Reading a minibinder's interface with a glyoxalase-like protein

The starting design is a 69-residue minibinder that lays two of its beta strands alongside strands of its target, a glyoxalase-like domain-containing protein from Actinomycetes. All structures and binding effects here are computed, not measured.

Target sequence: MGCDAADPQRLAAFWAQALRYVPEPGYDGPDNASLIDPAGKGPAISFLRVPEGKTAKNRMHIDIRVGGEHLIRTRVAELVTAGATVVREESYGGDELGHVVMLDPEGNEFCVA

Starting binder sequence: FREYSDAEMLAFFERLQREDSTIIFRPLKNYELGYEFDGDNVSVTLTFELEPGVYLDFTMDAPLEEIDQ

Folding the sequences together gives this model.
């Protein structure tokens, strides 16, 4: 039983909803999960259990760009329902929403723009 | 800093994700690579168009000196 901070199956379940991805056949296991884009456009994404005691530098950042405040707010609401947390909203030049900074269920930062 | 090829920056991106991320992806094709320098740091981004008007970006940030390690 892993004692690290990551649960690959839980995290993959969130990101499958976030990206409209599906589980990749043949990549089932307690220590990894893999997703594919059923449309064949985006990359396959694997989630690996990190070794116990490893503290990853959180230098990877994911942006989901949907284009425009209306679509951003709609996507953010869906992601919150799926288990994400809103950290902050950032506006560019006045009150128009530029992007929303969010955390996935394991505290990894990503943005919807 | 010096000019870097796209192959060097992709390899750098892949190294960073293996070392510093709980999420590993396989950007084997259909991506656009970008990178941007900001002082002594670099941001490397792989971008995928999931559907018309919807994009997925993966960005890794690091000090420039790590590129040549």
């Amino acid at each position: 039983m892993g004692c690290d901070a990551a649960d690959p199956q839980r995290l993959a379940a969130f990101w499958a909803q976030a990206l409209r991805y599906v589980p990749e056949p043949g990549y089932d296991g307690p220590d990894n999960a893999s997703l594919i884009d059923p449309a064949g456009k985006g990359p396959a994404i694997s989630f690996l259990r990190v070794p116990e005691g490893k503290t990853a530098k959180n230098r990877m950042h994911i942006d989901i760009r949907v284009g425009g405040e209306h679509l951003i707010r709609t996507r953010v609401a869906e992601l919150v329902t799926a288990g994400a947390t809103v950290v902050r909203e950032e506006s560019y030049g006045g009150d128009e929403l530029g992007h929303v900074v969010m955390l996935d269920p394991e505290g990894n930062e990503f943005c919807v723009a | 800093f010096r000019e870097y090829s796209d192959a060097e920056m992709l390899a750098f991106f892949e190294r960073l994700q293996r070392e510093d991320s709980t999420i590993i992806f396989r950007p084997l094709k259909n991506y656009e690579l970008g990178y941007e320098f900001d002082g002594d740091n670099v941001s490397v981004t792989l971008t995928f168009e999931l559907e018309p008007g919807v994009y997925l970006d993966f960005t890794m940030d690091a000090p420039l000196e790590e590129i040549d390690q």

In and just before the binder's first strand, Thr22, Ile24 and Arg26 form backbone hydrogen bonds with target Leu48, Ser46 and Ala44. In its fourth strand, Tyr55, Asp57 and Thr59 do the same with target Arg65, Asp63 and His61. Binder Ile23, Phe25 and Phe58 cover a hydrophobic patch that includes target Ile45, Phe47, Met60 and Ile62. Each variant mutates the running best, initially this design, and is compared with it.

Q: Suppose Leu50 to Val is introduced into the binder. What happens to its binding?

A: Probably little changes. Leu50, in the third strand, only grazes target Leu19, Tyr21, Asp37, Lys41 and Gly42. The shorter valine rests against target Lys41, and binder Leu56 picks up target Ile64, with no evident net benefit. Leucine stays.

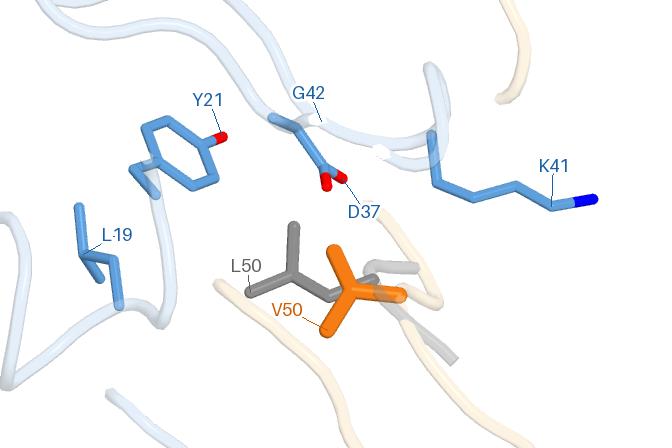
Leu50 to Val, with the old side chain in gray, the new one in orange, and target Leu19, Tyr21, Asp37, Lys41 and Gly42 in blue. Each close-up shows one of several predicted models, with close polar atoms joined by dashes; only those that persist from model to model count as bonds in the text.

Q: Is the Thr22 to Ser variant predicted to bind the target more strongly?

A: No, it appears comparable. Serine preserves this loop residue's backbone hydrogen bond with target Leu48 and its contact with target Val50, so threonine's extra methyl group seems dispensable. The mutation is not kept.

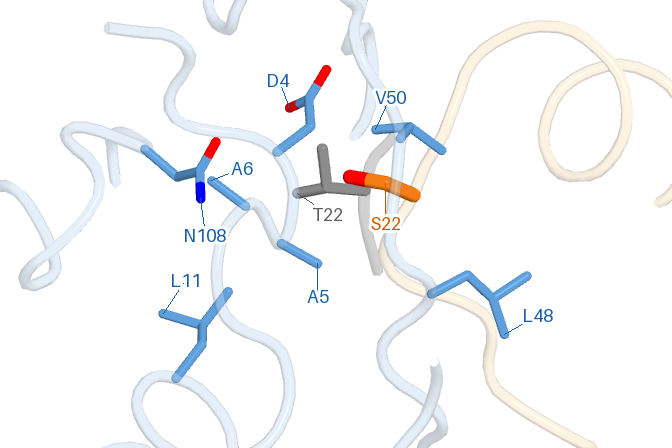
Thr22 to Ser, near target Leu48, Val50 and Asn108.

Q: If the running best acquires Ile23 to Phe, which way does predicted binding move?

A: Probably nowhere. Ile23 lies against target Phe47 and Met60. The larger ring keeps Phe47 and trades Met60 for target Trp15, Ile45, Ile62 and Asn108, while binder Phe13 takes up target Met60 and binder Asp20 engages target Arg59. The contacts do not explain why this broader coverage brings no gain. Isoleucine remains.

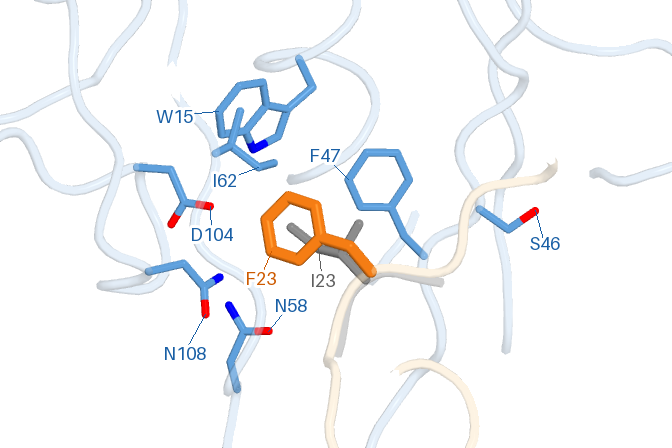
Ile23 to Phe, among target Trp15, Phe47, Ile62 and Asn108.

Q: A colleague thinks the Met60 to Arg variant of the binder binds more poorly than the running best. Is that true?

A: No, predicted binding is comparable. Binder Met60, in the fourth strand, touches the target's Arg59 and Met60. Arginine retains only the methionine contact, while binder Asp61 forms a salt bridge with target Arg59, perhaps compensating. The variant is set aside.

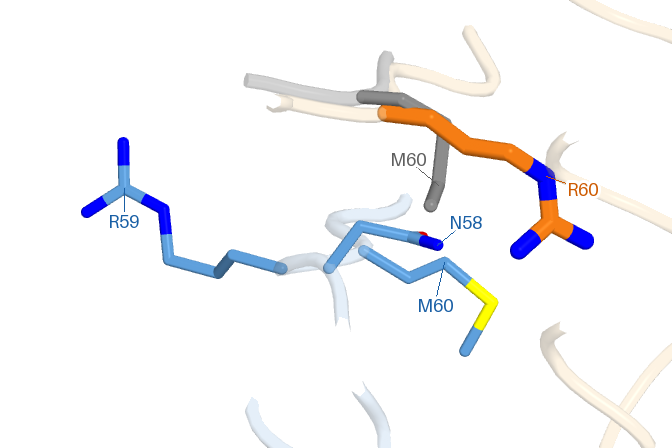
Binder Met60 to Arg, beside target Asn58, Arg59 and Met60.

Q: Suppose Asn30 to Asp and Leu56 to Ala are introduced together. What happens to binding?

A: Little change is predicted. Loop residue Asn30 skims target Gly40 and Lys41, whereas aspartate finds no lasting partner. In the fourth strand, Leu56 leans on target Leu19, which alanine hardly reaches. Binder Asp57 also loses its close approach to the like-charged target Asp63, so effects may cancel. Neither mutation is kept.

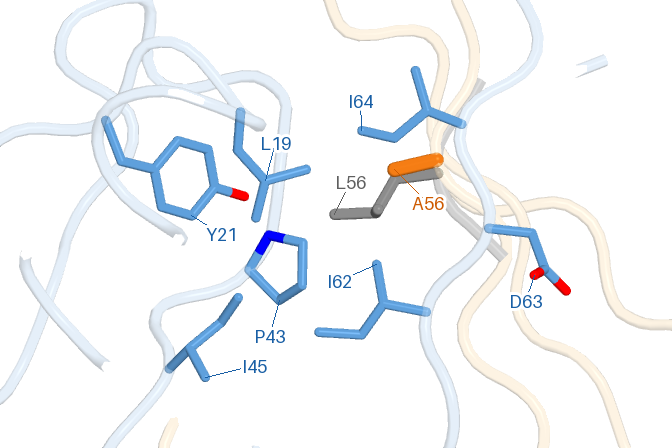
Leu56 to Ala, with target Leu19, Pro43, Asp63 and Ile64.

Q: Is the Val54 to Gln variant predicted to bind more strongly?

A: No, it looks about the same. Val54, in the fourth strand, brushes target Arg65 and Val66. The longer, polar glutamine settles against Val66 and hydrogen bonds to target Arg75, but that bond may merely replace one with water. Valine stays.

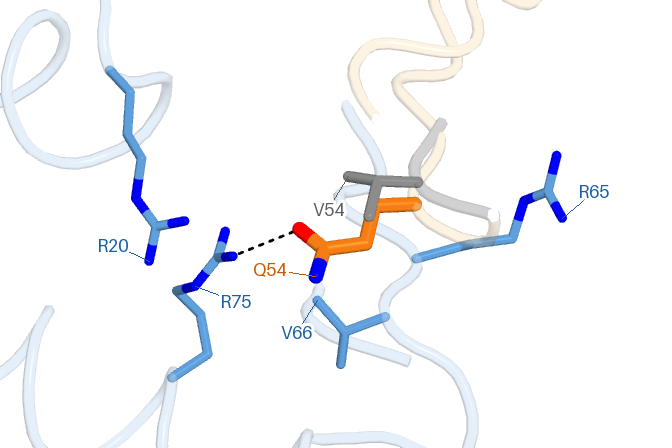
Val54 to Gln, with target Arg20, Arg65, Val66 and Arg75.

Q: If the running best acquires Thr22 to Asn, which direction does binding move?

A: It is expected to stay flat. Asparagine gives up the backbone bond to target Leu48 and the contact with target Val50, meeting target Asp4 instead. Elsewhere, binder Phe13 and Gln17 reach target Met60 and binder Asp61 bonds to target Arg59, which may offset the loss. Threonine is retained.

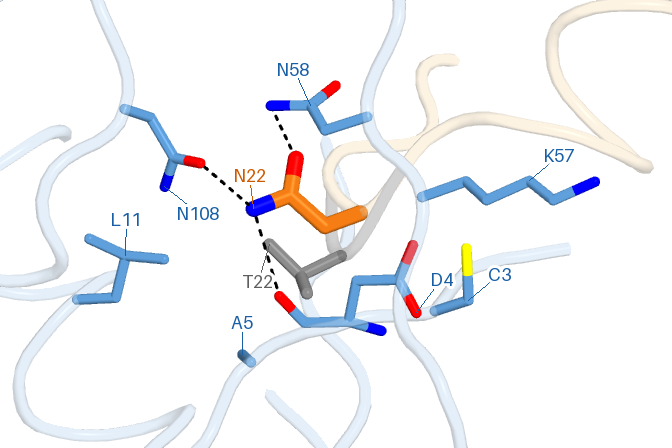
Thr22 to Asn, near target Cys3, Asp4 and Ala5.

Q: Is my colleague right that the Pro27 to Asn variant binds more poorly than the running best?

A: No, it is predicted to bind more strongly, and it becomes the running best. Pro27, in the loop after the first strand, only brushes target Pro43, and asparagine adds just a light touch on target Ala44. Binder Arg26 now nestles against Ala44, while binder Phe58 leaves target Ile45. These shifts explain little. Possibly, removing proline's rigid ring lets the end of the strand sit more comfortably.

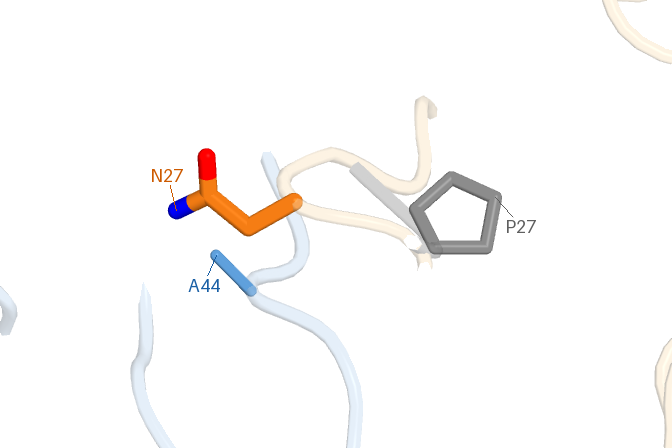
Pro27 to Asn beside target Ala44, with the old binder laid onto the new pose.

Q: Suppose Glu51 to Asp is introduced. What happens to binding?

A: Very little, by prediction. Glu51, in the third strand, forms a salt bridge with target Arg20 that the shorter aspartate does not maintain, and binder Phe48 loses target Gly42. Neither contact seems essential. Glutamate stays.

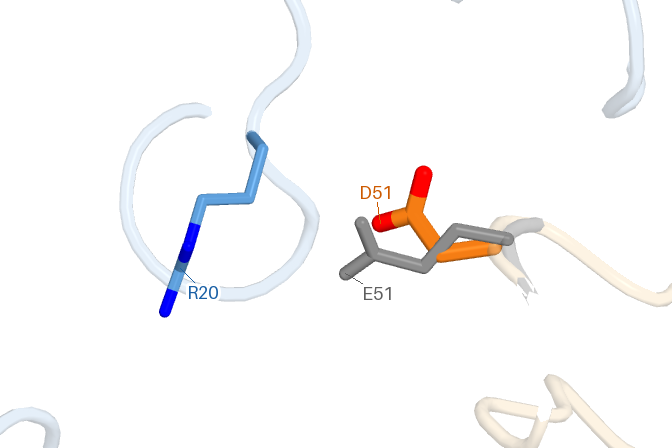
Glu51 to Asp, with target Arg20.

Q: Is the variant combining Asp61 to Thr and Leu64 to Val predicted to bind more strongly?

A: Yes, it appears to, and both mutations are carried forward. Binder position 61, in the fourth strand, makes the same backbone hydrogen bond with target Arg59 before and after, and loop position 64 has no stable target contact either way. The contacts therefore do not explain the gain. Threonine's branched side chain favors strands and may steady the pairing, but neither mutation can be credited alone.

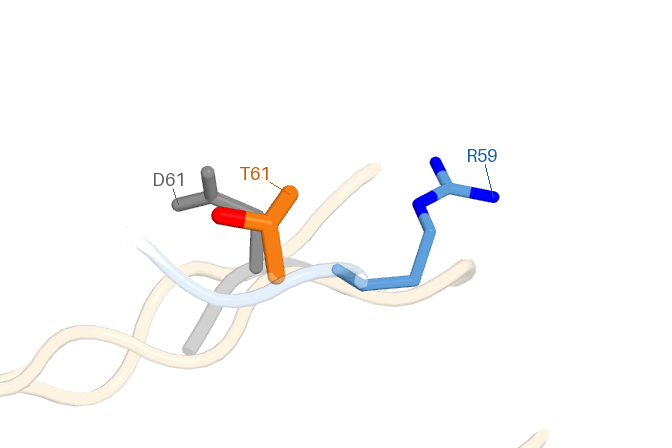
Asp61 to Thr, with target Arg59.

Q: If the running best acquires Phe25 to Ser and Asn30 to Asp, where does predicted binding go?

A: Most likely it stays level. Phe25, in the first strand, covers target Pro43, Ile45 and Ile62, while the small, polar serine keeps only Pro43. Binder position 30 loses its faint touch on target Lys41, binder Ile23 leaves target Met60, and binder Thr61 loses its backbone bond. Binder Phe58 and Gln17 move onto target Ile45 and Met60, respectively, and may fill in. Both mutations are dropped.

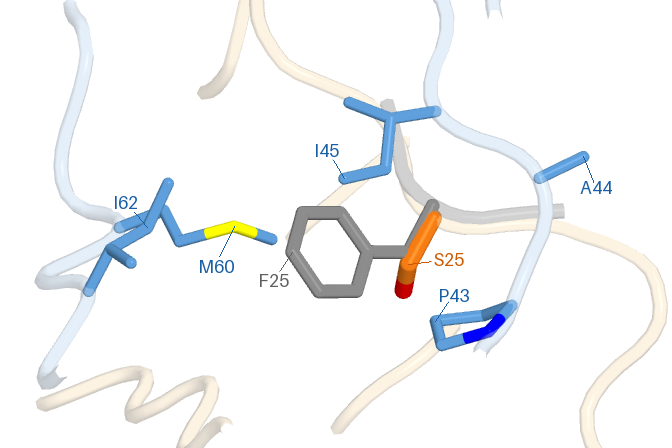
Phe25 to Ser, facing target Pro43, Ile45, Met60 and Ile62.

Q: My colleague expects the Asp20 to Pro variant to bind more poorly. Do you agree?

A: No, computed binding is similar. This residue in the first helix swaps glancing contacts with target Lys57, Asn58 and Arg59 for equally light ones with target Lys54, Thr55 and Ala56. Binder Leu16 and Glu19 engage target Arg59, and binder Phe58 loses target Ile62, in what looks like an even trade. Aspartate remains.

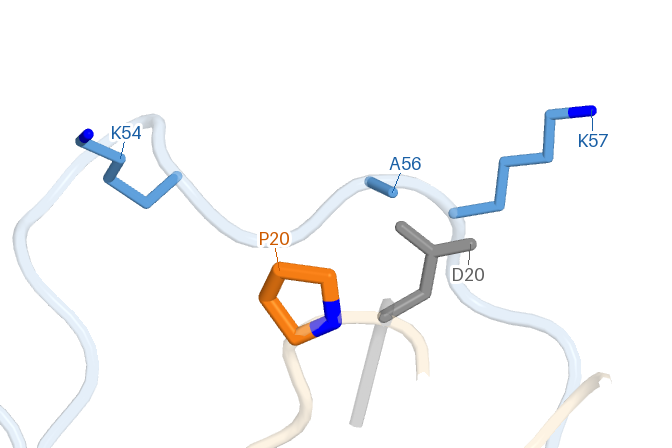
Asp20 to Pro, near target Lys54, Ala56 and Lys57.

Q: Suppose Met60 to Phe is introduced into the binder. What happens to binding?

A: Hardly any change is expected. The ring meets the same target residues, Arg59 and Met60. Together with the arginine variant, this suggests a position that accepts several large side chains. Methionine stays.

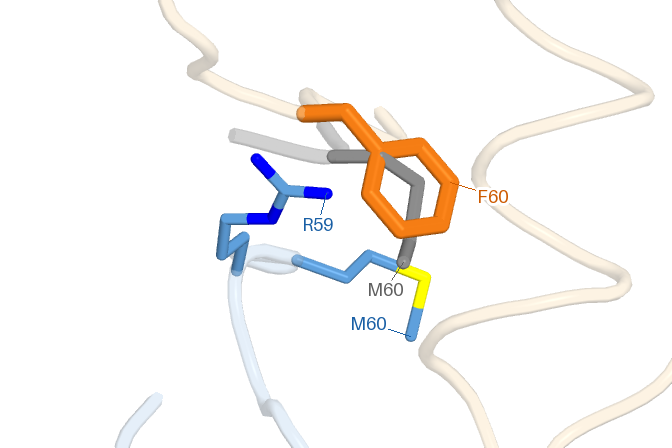
Binder Met60 to Phe, with target Arg59 and Met60.

Q: Is the Phe58 to Val variant predicted to bind more strongly?

A: Yes, it appears stronger, and it becomes the running best. Phe58 contacts target Met60 and Ile62, whereas valine keeps only Met60. Binder Gln17 also reaches target Met60, though it does so in earlier variants without a gain. Valine's preference for strands may support the fourth strand's pairing, or its smaller size may relieve crowding.

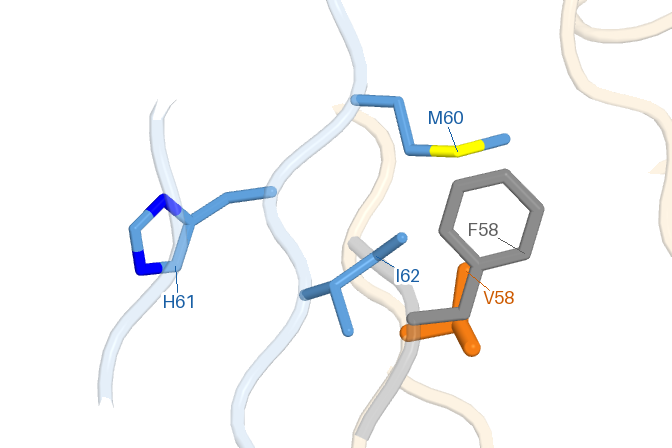
Phe58 to Val, alongside target Met60, His61 and Ile62.

Q: If the running best acquires Asp57 to Ser, which way does binding move?

A: The prediction is flat. Asp57 forms a salt bridge with target Arg65 but also sits close to the negatively charged target Asp63. Serine sheds the side-chain contacts with both and keeps the backbone bond to Asp63, so lost attraction and relieved repulsion plausibly balance. Aspartate is retained.

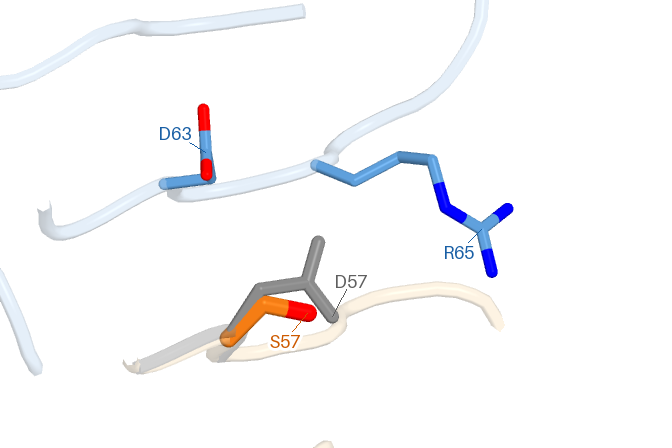
Asp57 to Ser, with target Asp63 and Arg65.

Q: Is it true, as my colleague thinks, that the Phe25 to Ile variant binds more poorly?

A: No, modelled binding is comparable. In the running best, Phe25 spans target Pro43, Ile45, Met60 and Ile62, and isoleucine holds only the first two. Binder Ile24 gains packing against target Ser46, while binder Gln17 leaves target Met60. As with serine, the ring seems optional, but the mutation is not adopted.

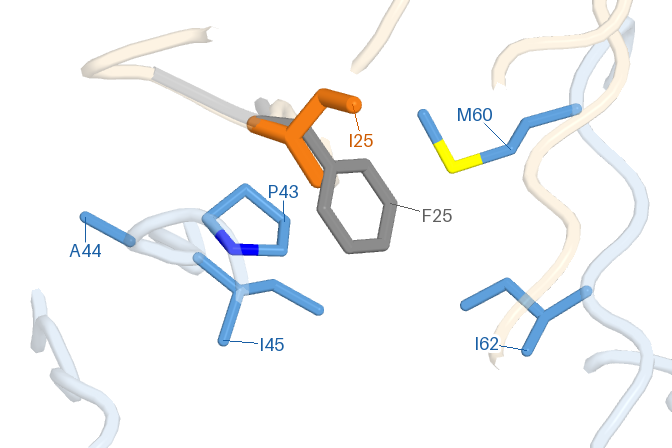
Phe25 to Ile, facing target Pro43, Ile45, Met60 and Ile62.

Q: Suppose Thr47 to Ser is introduced. What happens to predicted binding?

A: Probably next to nothing. Either residue at this third-strand position only grazes target Arg65, so there is likely little to gain or lose. Threonine stays.

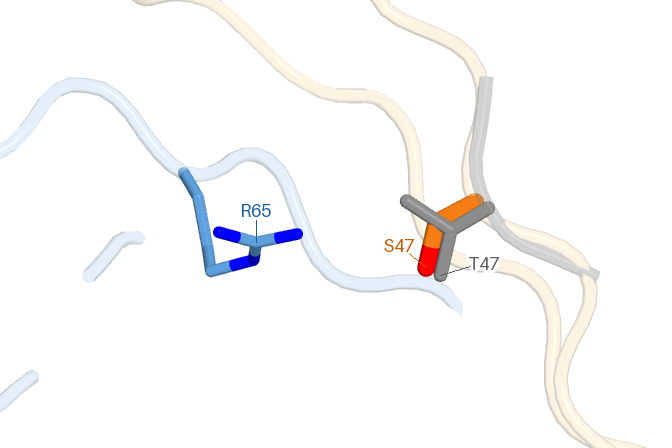
Thr47 to Ser, with target Arg65.

Q: Is the Tyr55 to Pro variant predicted to bind more strongly?

A: No, it appears comparable. Proline keeps both the packing and the backbone hydrogen bond with target Arg65, presumably through its carbonyl, since it has no amide hydrogen. Binder Lys29 and Asn30 gain hydrogen bonds to the backbone of target Gly40 and Lys41, while binder Leu56 and Asp57 lose packing against target Pro43 and Asp63. Tyrosine remains.

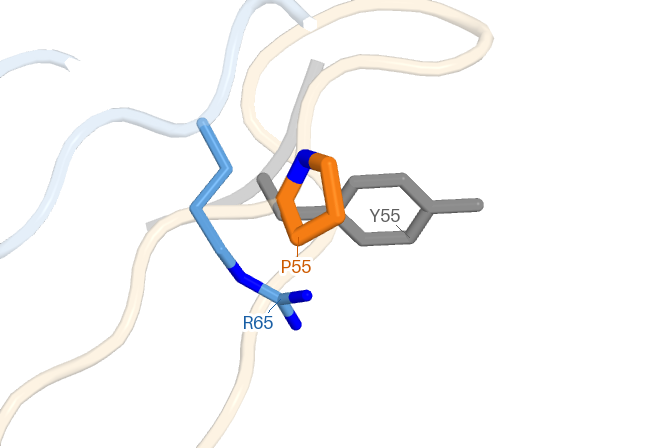
Tyr55 to Pro, with target Arg65.

The best design overall carries Pro27 to Asn, Phe58 to Val, Asp61 to Thr and Leu64 to Val. It is predicted to bind far better than the start, and its interface is modelled with confidence.

Final binder sequence: FREYSDAEMLAFFERLQREDSTIIFRNLKNYELGYEFDGDNVSVTLTFELEPGVYLDVTMTAPVEEIDQ

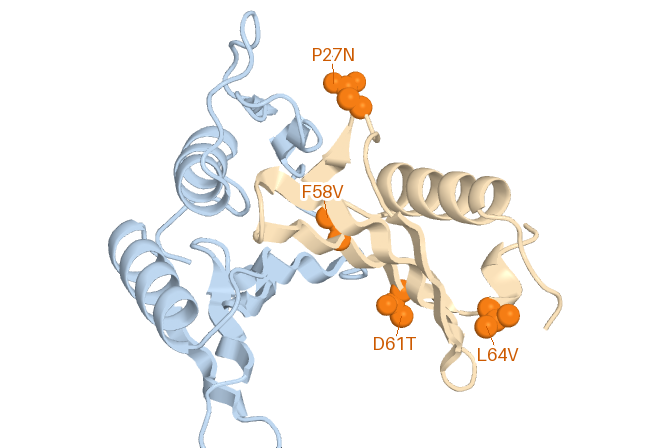
The final complex, with the target in pale blue, the binder in pale orange, and side chains that differ from the start as orange spheres.

The predictions favor a binder that pairs backbones with this target along two edges: binder positions 22, 24 and 26 against target Leu48, Ser46 and Ala44, and binder positions 55, 57, 59 and 61 against target Arg65, Asp63, His61 and Arg59. Hydrophobic side chains at binder 23, 25 and 58 cover the patch around target Ile45 and Met60, although position 25 tolerates smaller residues. Binder Arg26 supplies a positive charge for target Glu24, and binder Asp20 and Glu66 supply negative charges for target Arg59.

Within that frame, the predictions favor asparagine at binder 27, compact valine at 58, and threonine at 61 together with valine at 64. Binder positions 22, 55, 57 and 60 accept the alternatives tried. The choices to avoid appear to be proline at 27 and a bulky ring at 58, and enlarging side chains at 23 or 54 to collect more contacts brings no predicted benefit.